# Fitting a minibinder to an NFACT RNA-binding domain

This site posed a mixed chemical problem. Its strands and loops set nonpolar side chains among charged and hydrogen-bonding groups, so a binder had to cover the former without leaving the latter buried and unpaired. The target was an NFACT RNA-binding domain-containing protein from a viral metagenome.

Target sequence: MKKIPRYIESLKSDVIFEVGENAEENFQIIDHSVFTPDDLWFHVQGFSSCHVIAKIHGMELTKKQIHQVVTQGCMLAKQYSRYSYMVNLVVIYTKIKNIKKTDIVGRVYSKEVKSRIL

Starting minibinder, 71 residues: MSLPEALVALAESGGRLTAEQQEAPFEVIAEHIRRIPDRAERREHRADLREMRRQGRAARGNPDAWRFVPA

Folding the sequences together gives this model.
Amino acid sequence: MKKIPRYIESLKSDVIFEVGENAEENFQIIDHSVFTPDDLWFHVQGFSSCHVIAKIHGMELTKKQIHQVVTQGCMLAKQYSRYSYMVNLVVIYTKIKNIKKTDIVGRVYSKEVKSRIL
Amino acid sequence: MSLPEALVALAESGGRLTAEQQEAPFEVIAEHIRRIPDRAERREHRADLREMRRQGRAARGNPDAWRFVPA
Repeated sequence: MKKIPRYIESLKSDVIFEVGENAEENFQIIDHSVFTPDDLWFHVQGFSSCHVIAKIHGMELTKKQIHQVVTQGCMLAKQYSRYSYMVNLVVIYTKIKNIKKTDIVGRVYSKEVKSRIL
Repeated sequence: MSLPEALVALAESGGRLTAEQQEAPFEVIAEHIRRIPDRAERREHRADLREMRRQGRAARGNPDAWRFVPA
């Protein structure tokens, strides 16, 4: 897996993103958030892709700061996917508490997702 | 309907859509998959689409239902 810092202008600080590089790592980064349910999870909508998790649990973020974190998480999800070339790629995100592992490694169920078009 | 519009609709309001309303977005995705040149990639995406359709049928009328995410 990758641990990637991204500078968040409105926070004046980096936020760490974890990127899974395969199905096993995608579950591993979810496991890293077992006790941090307010971390944000990102994935390309409709197609197999990496999972991205923003390690923000416990941060008192404003709406502007969350918006900037979401922008960075969506950009990372697109960048590390097979779809980095696409115009208007849809990326979904939600809190890790809204993610549920399945019996098939790398596959999850989600709810309460929001989306961005990149 | 565009591919991004179909994907957003399934993500944000799929549980509230009627059976007919869900099928239009799924058909948009199916058409996109048909145009992918790589056979192995098409096959993978078709399998994911079948799972998405199966879960979408199970979730109809329940906005709080869990939704399948391809691996």

Every structure here was predicted, and every binding outcome was computed from those models rather than measured.

In the starting model, the binder's first helix lay against target Gln45, Val90 and Ile117. Its second and third helices met target Phe47, and its C-terminal tail paired, backbone to backbone, with target Val108 and Ser110. Each mutant was compared with the baseline, meaning the best design up to that point. Residues below belong to the binder unless marked as the target's.

## Glu41 to Asp and Asp48 to Gln

Changing Glu41 to Asp and Asp48 to Gln lowered computed binding. In the third helix, Asp41 formed a salt bridge with target Arg82, which Glu41 had only grazed, and Gln48 kept the hydrogen bond to target Ser48. These contacts did not explain the decline.

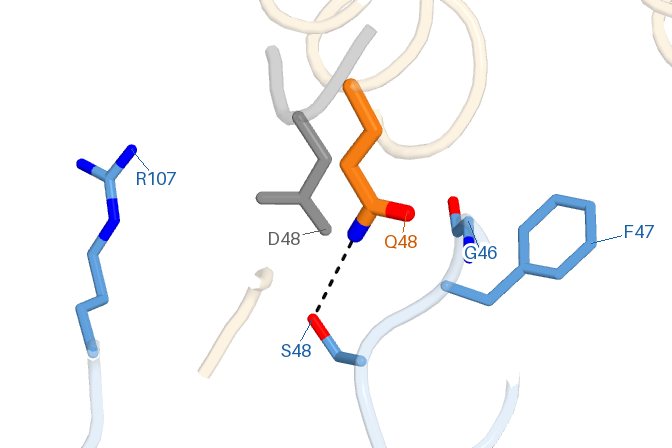
Asp48 to Gln near target Phe47, Ser48 and Arg107, with the old side chain gray, the new one orange and the target blue. Each close-up shows one of several predicted models, with close polar atoms joined by dashes; the text counts only contacts that most of the models share.

## Ala11 to Ile and Ala71 to Gly

The mutant with Ala11 to Ile and Ala71 to Gly scored below the baseline. Ile11 reached beyond target Gln45 to target Ile92 and Val113, while the terminal residue stayed loosely engaged. Neighboring Glu12 lost its hydrogen bonds to target Ser115, which may have outweighed both the added packing and new salt bridges to target Arg107.

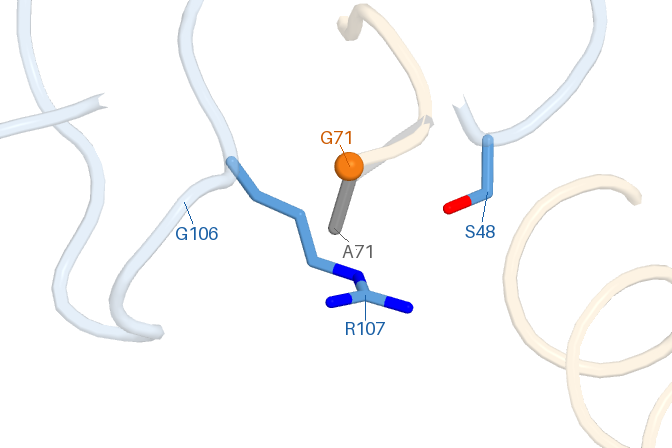
Ala71 to Gly beside target Ser48, Gly106 and Arg107.

## Pro4 to Gln and Glu12 to Leu

Pro4 to Gln with Glu12 to Leu was expected to reduce affinity greatly. In the first helix, Pro4 had rested on target Asn88, and Glu12 had made hydrogen bonds to target Ser115 that a leucine side chain cannot supply. The mutant could not be placed reliably, so its contacts were unknown.

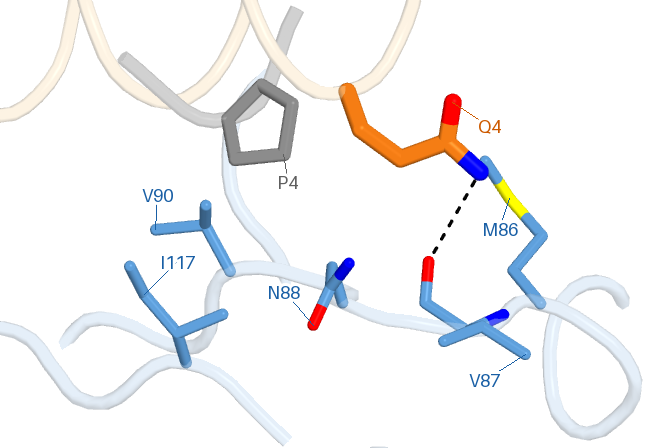
Pro4 to Gln near target Asn88, Val90 and Ile117.

## Leu10 to Glu and Phe68 to Met

With Leu10 to Glu and Phe68 to Met, computed binding fell sharply. Leu10 had only brushed target Gln45, whereas the tail's Phe68 had lain against target Arg107 and Tyr109. No dependable complex emerged. Losing the flat ring or adding charge to the first helix could have been responsible.

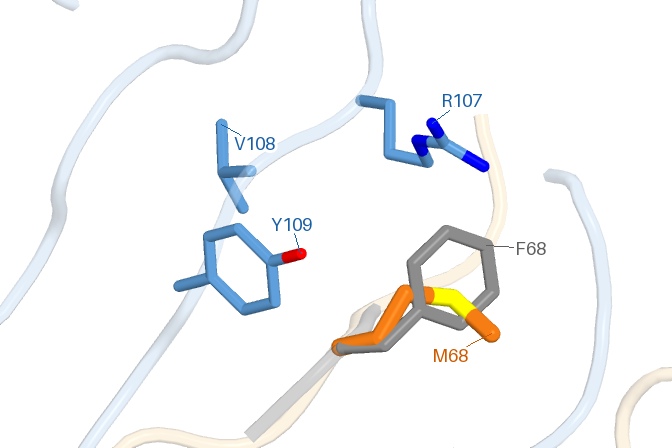
Phe68 to Met alongside target Arg107, Val108 and Tyr109.

## Leu7 to Met and Glu12 to Leu

Leu7 to Met plus Glu12 to Leu came out far behind in the prediction. Met7 spread onto target Phe47 and Leu89 but lost the backbone hydrogen bond to target Gln45, and Leu12 let go of target Ser115. The third helix also lost its polar links to target Arg82 and Tyr83. Extra nonpolar contact seemed a poor trade for these interactions.

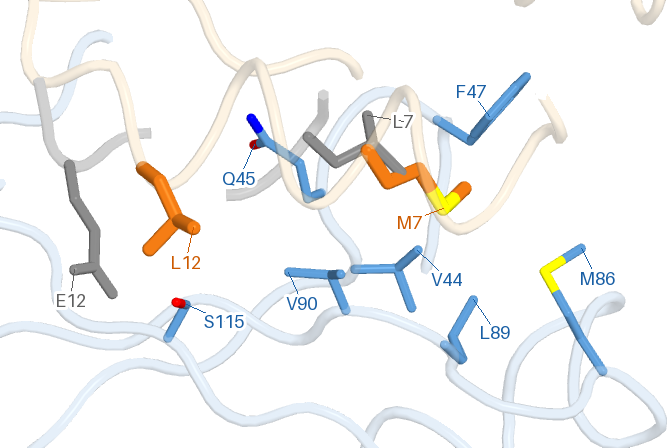
Leu7 to Met and Glu12 to Leu with target Gln45, Phe47, Val90 and Ser115.

## His32 to Tyr and Ala71 to Ser

Changing His32 to Tyr and Ala71 to Ser raised computed binding, and both were carried forward. Tyr32, in the second helix, leaned on target Phe47 as histidine had. Where Ala71 had hardly engaged, Ser71 made backbone hydrogen bonds to target Ser48 and Ser49. A better anchored tail was a plausible cause, although neither substitution was tested alone.

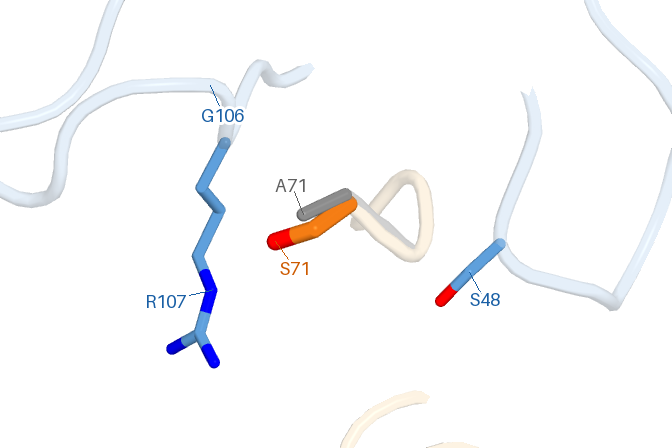
Ala71 to Ser near target Ser48, Gly106 and Arg107.

## Leu7 to Lys and Ser71 to Asp

Leu7 to Lys with Ser71 to Asp scored far below the new baseline. Leu7 had covered target Gln45 and Val90, and Ser71 had held target Ser48 and Ser49. The mutant's placement was uncertain, but burying a charge at either spot would probably be costly.

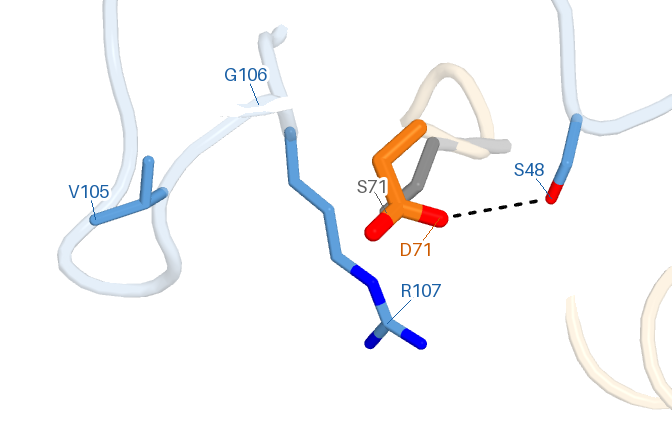
Ser71 to Asp beside target Ser48, Gly106 and Arg107.

## Pro70 to Met and Ser71 to His

Predicted affinity dropped steeply with Pro70 to Met and Ser71 to His. Met70 kept the backbone hydrogen bond to target His43 but gave up proline's fit against target Gly46 and Phe47. His71 touched target Ser48 and Arg107 without serine's hydrogen bonds. The tail's tip appeared to suit compact residues.

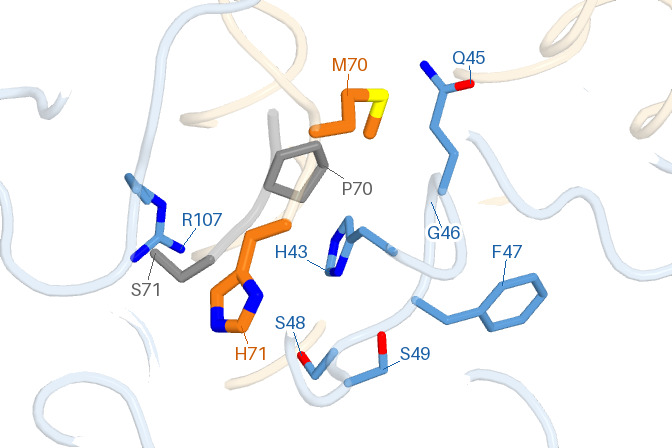
Pro70 to Met and Ser71 to His among target His43, Phe47, Ser48 and Arg107.

## Pro4 to Tyr and Leu7 to His

The mutant carrying Pro4 to Tyr and Leu7 to His finished far behind in the prediction. The original residues had met target Asn88, Gln45 and Val90. Aromatic rings may have fitted badly there, but the model was too uncertain to show it.

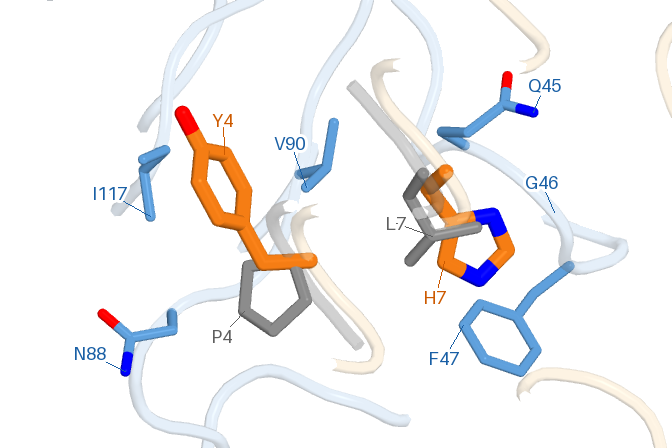
Pro4 to Tyr and Leu7 to His near target Gln45, Asn88 and Val90.

## Arg67 to Leu and Val69 to Leu

Arg67 to Leu and Val69 to Leu together sent computed binding far down. Both kept their backbone pairing with target Ser110 and Val108. Leu69 still touched target Trp41, but exchanged target His43, Val108 and Tyr109 for target Ile92 in its packing. Valine's shorter, strand-favoring shape may have fitted better, though the lost charge of Arg67 could also have mattered.

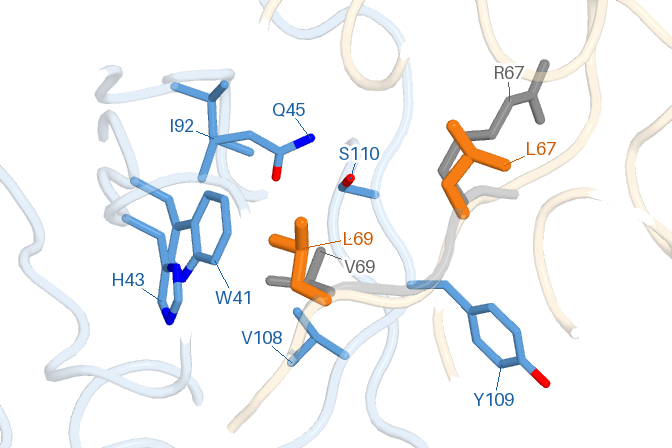
Arg67 to Leu and Val69 to Leu with target Trp41, His43, Val108 and Ser110.

## Val8 to Pro and Ser71 to Phe

A large loss of affinity was predicted for Val8 to Pro with Ser71 to Phe. Val8 had sat against target Val90 and Ile117, and no trustworthy arrangement was found for the mutant. Proline lacks the amide hydrogen needed within a helix and may have distorted it, while phenylalanine may have crowded the tail's tip.

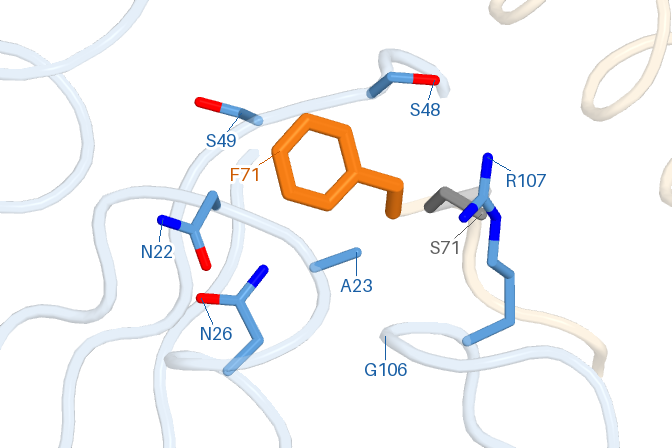
Ser71 to Phe near target Asn26, Ser48, Ser49 and Arg107.

## Pro25 to Ala and Phe68 to Tyr

Pro25 to Ala with Phe68 to Tyr came out ahead in the prediction and became the baseline. Position 25 had no lasting target contact either way, and Tyr68 lay on target Arg107 and Tyr109 just as phenylalanine had. These contacts left the gain unexplained. Alanine might have steadied the second helix, or the added hydroxyl might have suited the ring's polar surroundings.

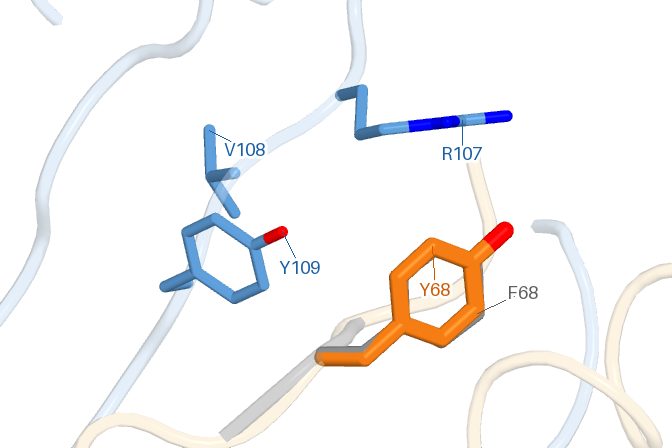
Phe68 to Tyr alongside target Arg107, Val108 and Tyr109.

## Leu3 to Phe and Pro4 to Ala

The combination of Leu3 to Phe and Pro4 to Ala scored below this baseline. Phe3 gained a contact with target Phe47, and position 4 shifted from target Asn88 to target Ile117. Proline's rigidity near the helix's start may have been worth more than the new aromatic contact.

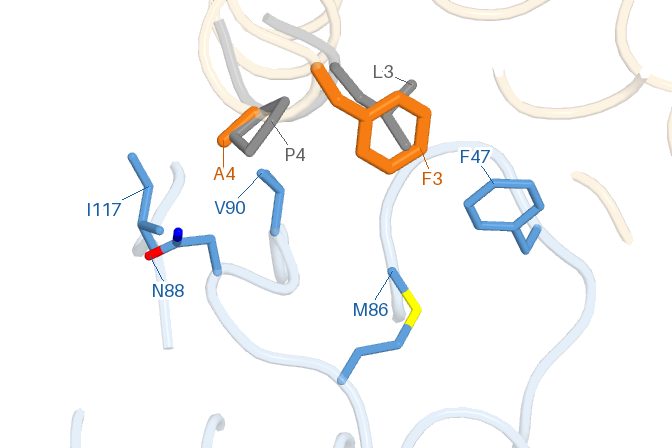
Leu3 to Phe and Pro4 to Ala near target Phe47, Asn88 and Ile117.

## Ser13 to Asn and Ala59 to Gly

Ser13 to Asn and Ala59 to Gly left computed binding essentially unchanged, and neither was kept. These positions, in the first and third helices, made no persistent target contact before or after, which probably explained the tolerance.

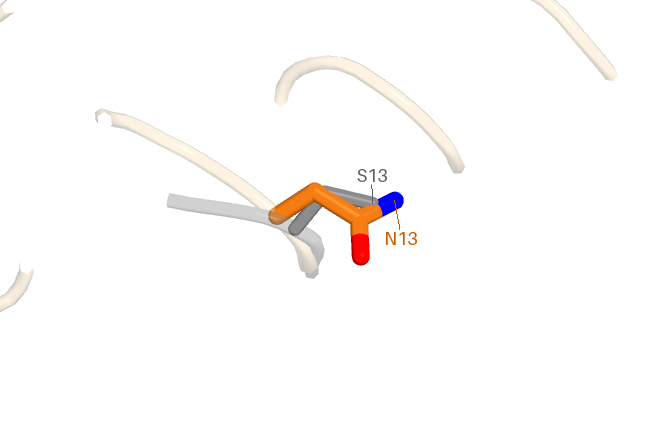
Ser13 to Asn, with no target residue close enough to be drawn.

## Pro4 to Leu and Pro70 to Phe

Pro4 to Leu with Pro70 to Phe was expected to weaken binding greatly. Both positions kept their partners, and Leu4 added target Ile117. Elsewhere, Tyr32 lost target Met86, Met52 lost target Gly46, and Glu44 lost its hydrogen bond to target Ser48. The larger side chains may have displaced the helices.

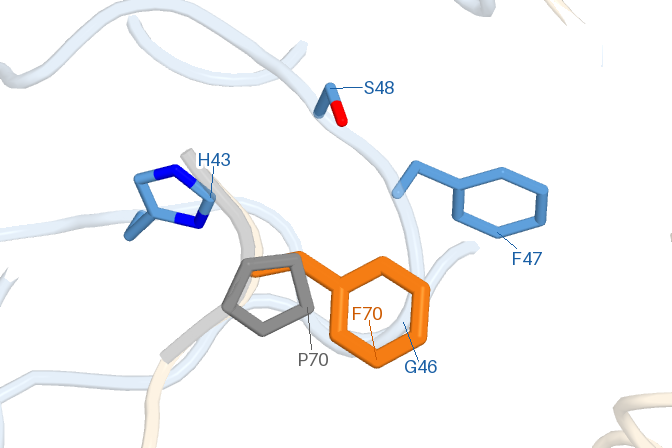
Pro70 to Phe beside target His43, Gly46, Phe47 and Ser48.

## Ala11 to Val and His45 to Ala

The mutant with Ala11 to Val and His45 to Ala scored about level with the baseline and was not adopted. Val11 added target Ile92 and Val113, while Glu12 lost part of its hold on target Ser115. Ala45, in the third helix, still touched target Phe47 but no longer hydrogen-bonded to target Tyr83. Gains and losses may have canceled.

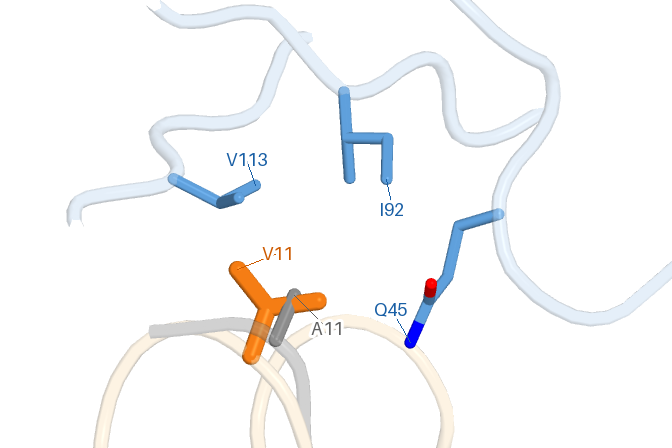
Ala11 to Val near target Gln45, Ile92 and Val113.

## Leu10 to Tyr and Glu44 to Ser

Computed binding went down sharply with Leu10 to Tyr and Glu44 to Ser. Position 10 still only skimmed target Gln45. Short, neutral Ser44 lost both the salt bridge to target Arg82 and the hydrogen bond to target Ser48, a likely cost that could not be separated from any effect of Tyr10.

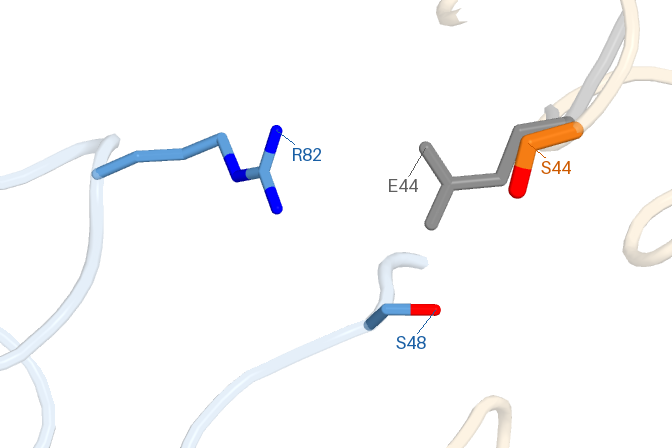
Glu44 to Ser with target Ser48 and Arg82.

## Leu10 to Asn and Ala11 to Val

Leu10 to Asn plus Ala11 to Val fell far behind in the prediction. Asn10 had no stable target partner, Val11 again reached target Ile92 and Val113, and Glu12 loosened from target Ser115. Because Val11 had been tolerated alongside Ala45, suspicion fell on the loss of Leu10, which may have supported the binder's own fold.

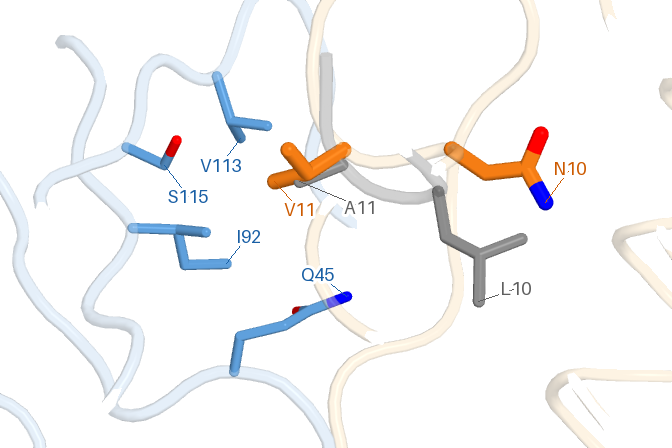
Leu10 to Asn and Ala11 to Val near target Gln45, Ile92, Val113 and Ser115.

## Leu10 to Phe and Ser71 to Ala

With Leu10 to Phe and Ser71 to Ala, the design scored far below the baseline. Phe10 remained at the fringe of target Gln45. Ala71 settled against target Gly106 and Arg107 and lost the backbone hydrogen bond to target Ser49. Either that lost anchor or a poor internal fit of Phe10 could have contributed.

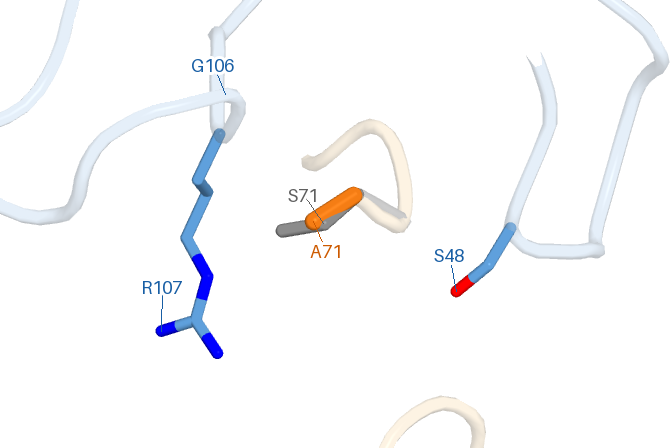
Ser71 to Ala beside target Ser48, Gly106 and Arg107.

## The design with Ala25, Tyr32, Tyr68 and Ser71

The best design overall combined Pro25 to Ala, His32 to Tyr, Phe68 to Tyr and Ala71 to Ser. It scored far above the start, and its interface was predicted with confidence.

Final sequence: MSLPEALVALAESGGRLTAEQQEAAFEVIAEYIRRIPDRAERREHRADLREMRRQGRAARGNPDAWRYVPS

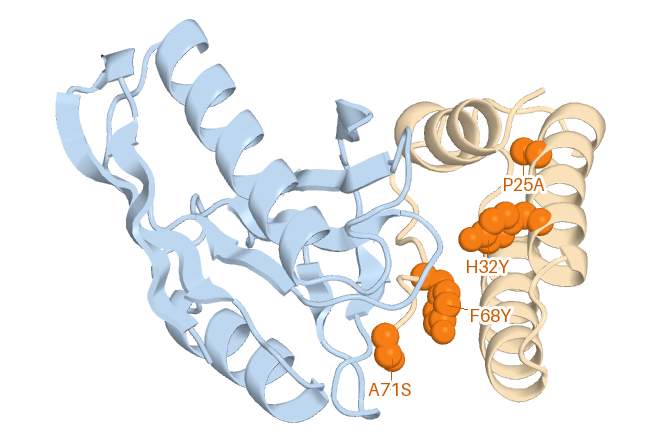
The final complex, with the target pale blue, the binder pale orange and the side chains that differ from the start as orange spheres.

## What the predictions favored

Substitutions always came in pairs, so preferences at single positions remained inferences. In the tail, the predictions favored backbone pairing through Arg67 and Val69, an aromatic ring at 68 against target Arg107 and Tyr109, and compact valine and proline at 69 and 70. At 71 they favored serine, whose backbone bonded to target Ser49. Trp66 made broad contact but was never varied.

On the first helix, they favored Pro4, aliphatic Leu7 and Val8 over target Val90, a small residue at 11, and Glu12 hydrogen-bonded to target Ser115. On the other helices, they favored aromatic Tyr32 against target Phe47 and Met86, and acidic Glu44 opposite target Arg82.

The predictions argued against bulk at the tail's tip, charge at 7, proline at 8, and trading hydrogen bonds for extra nonpolar contact. They also argued for leaving Leu10 alone: it scarcely met the target, yet every mutant that replaced it scored far lower.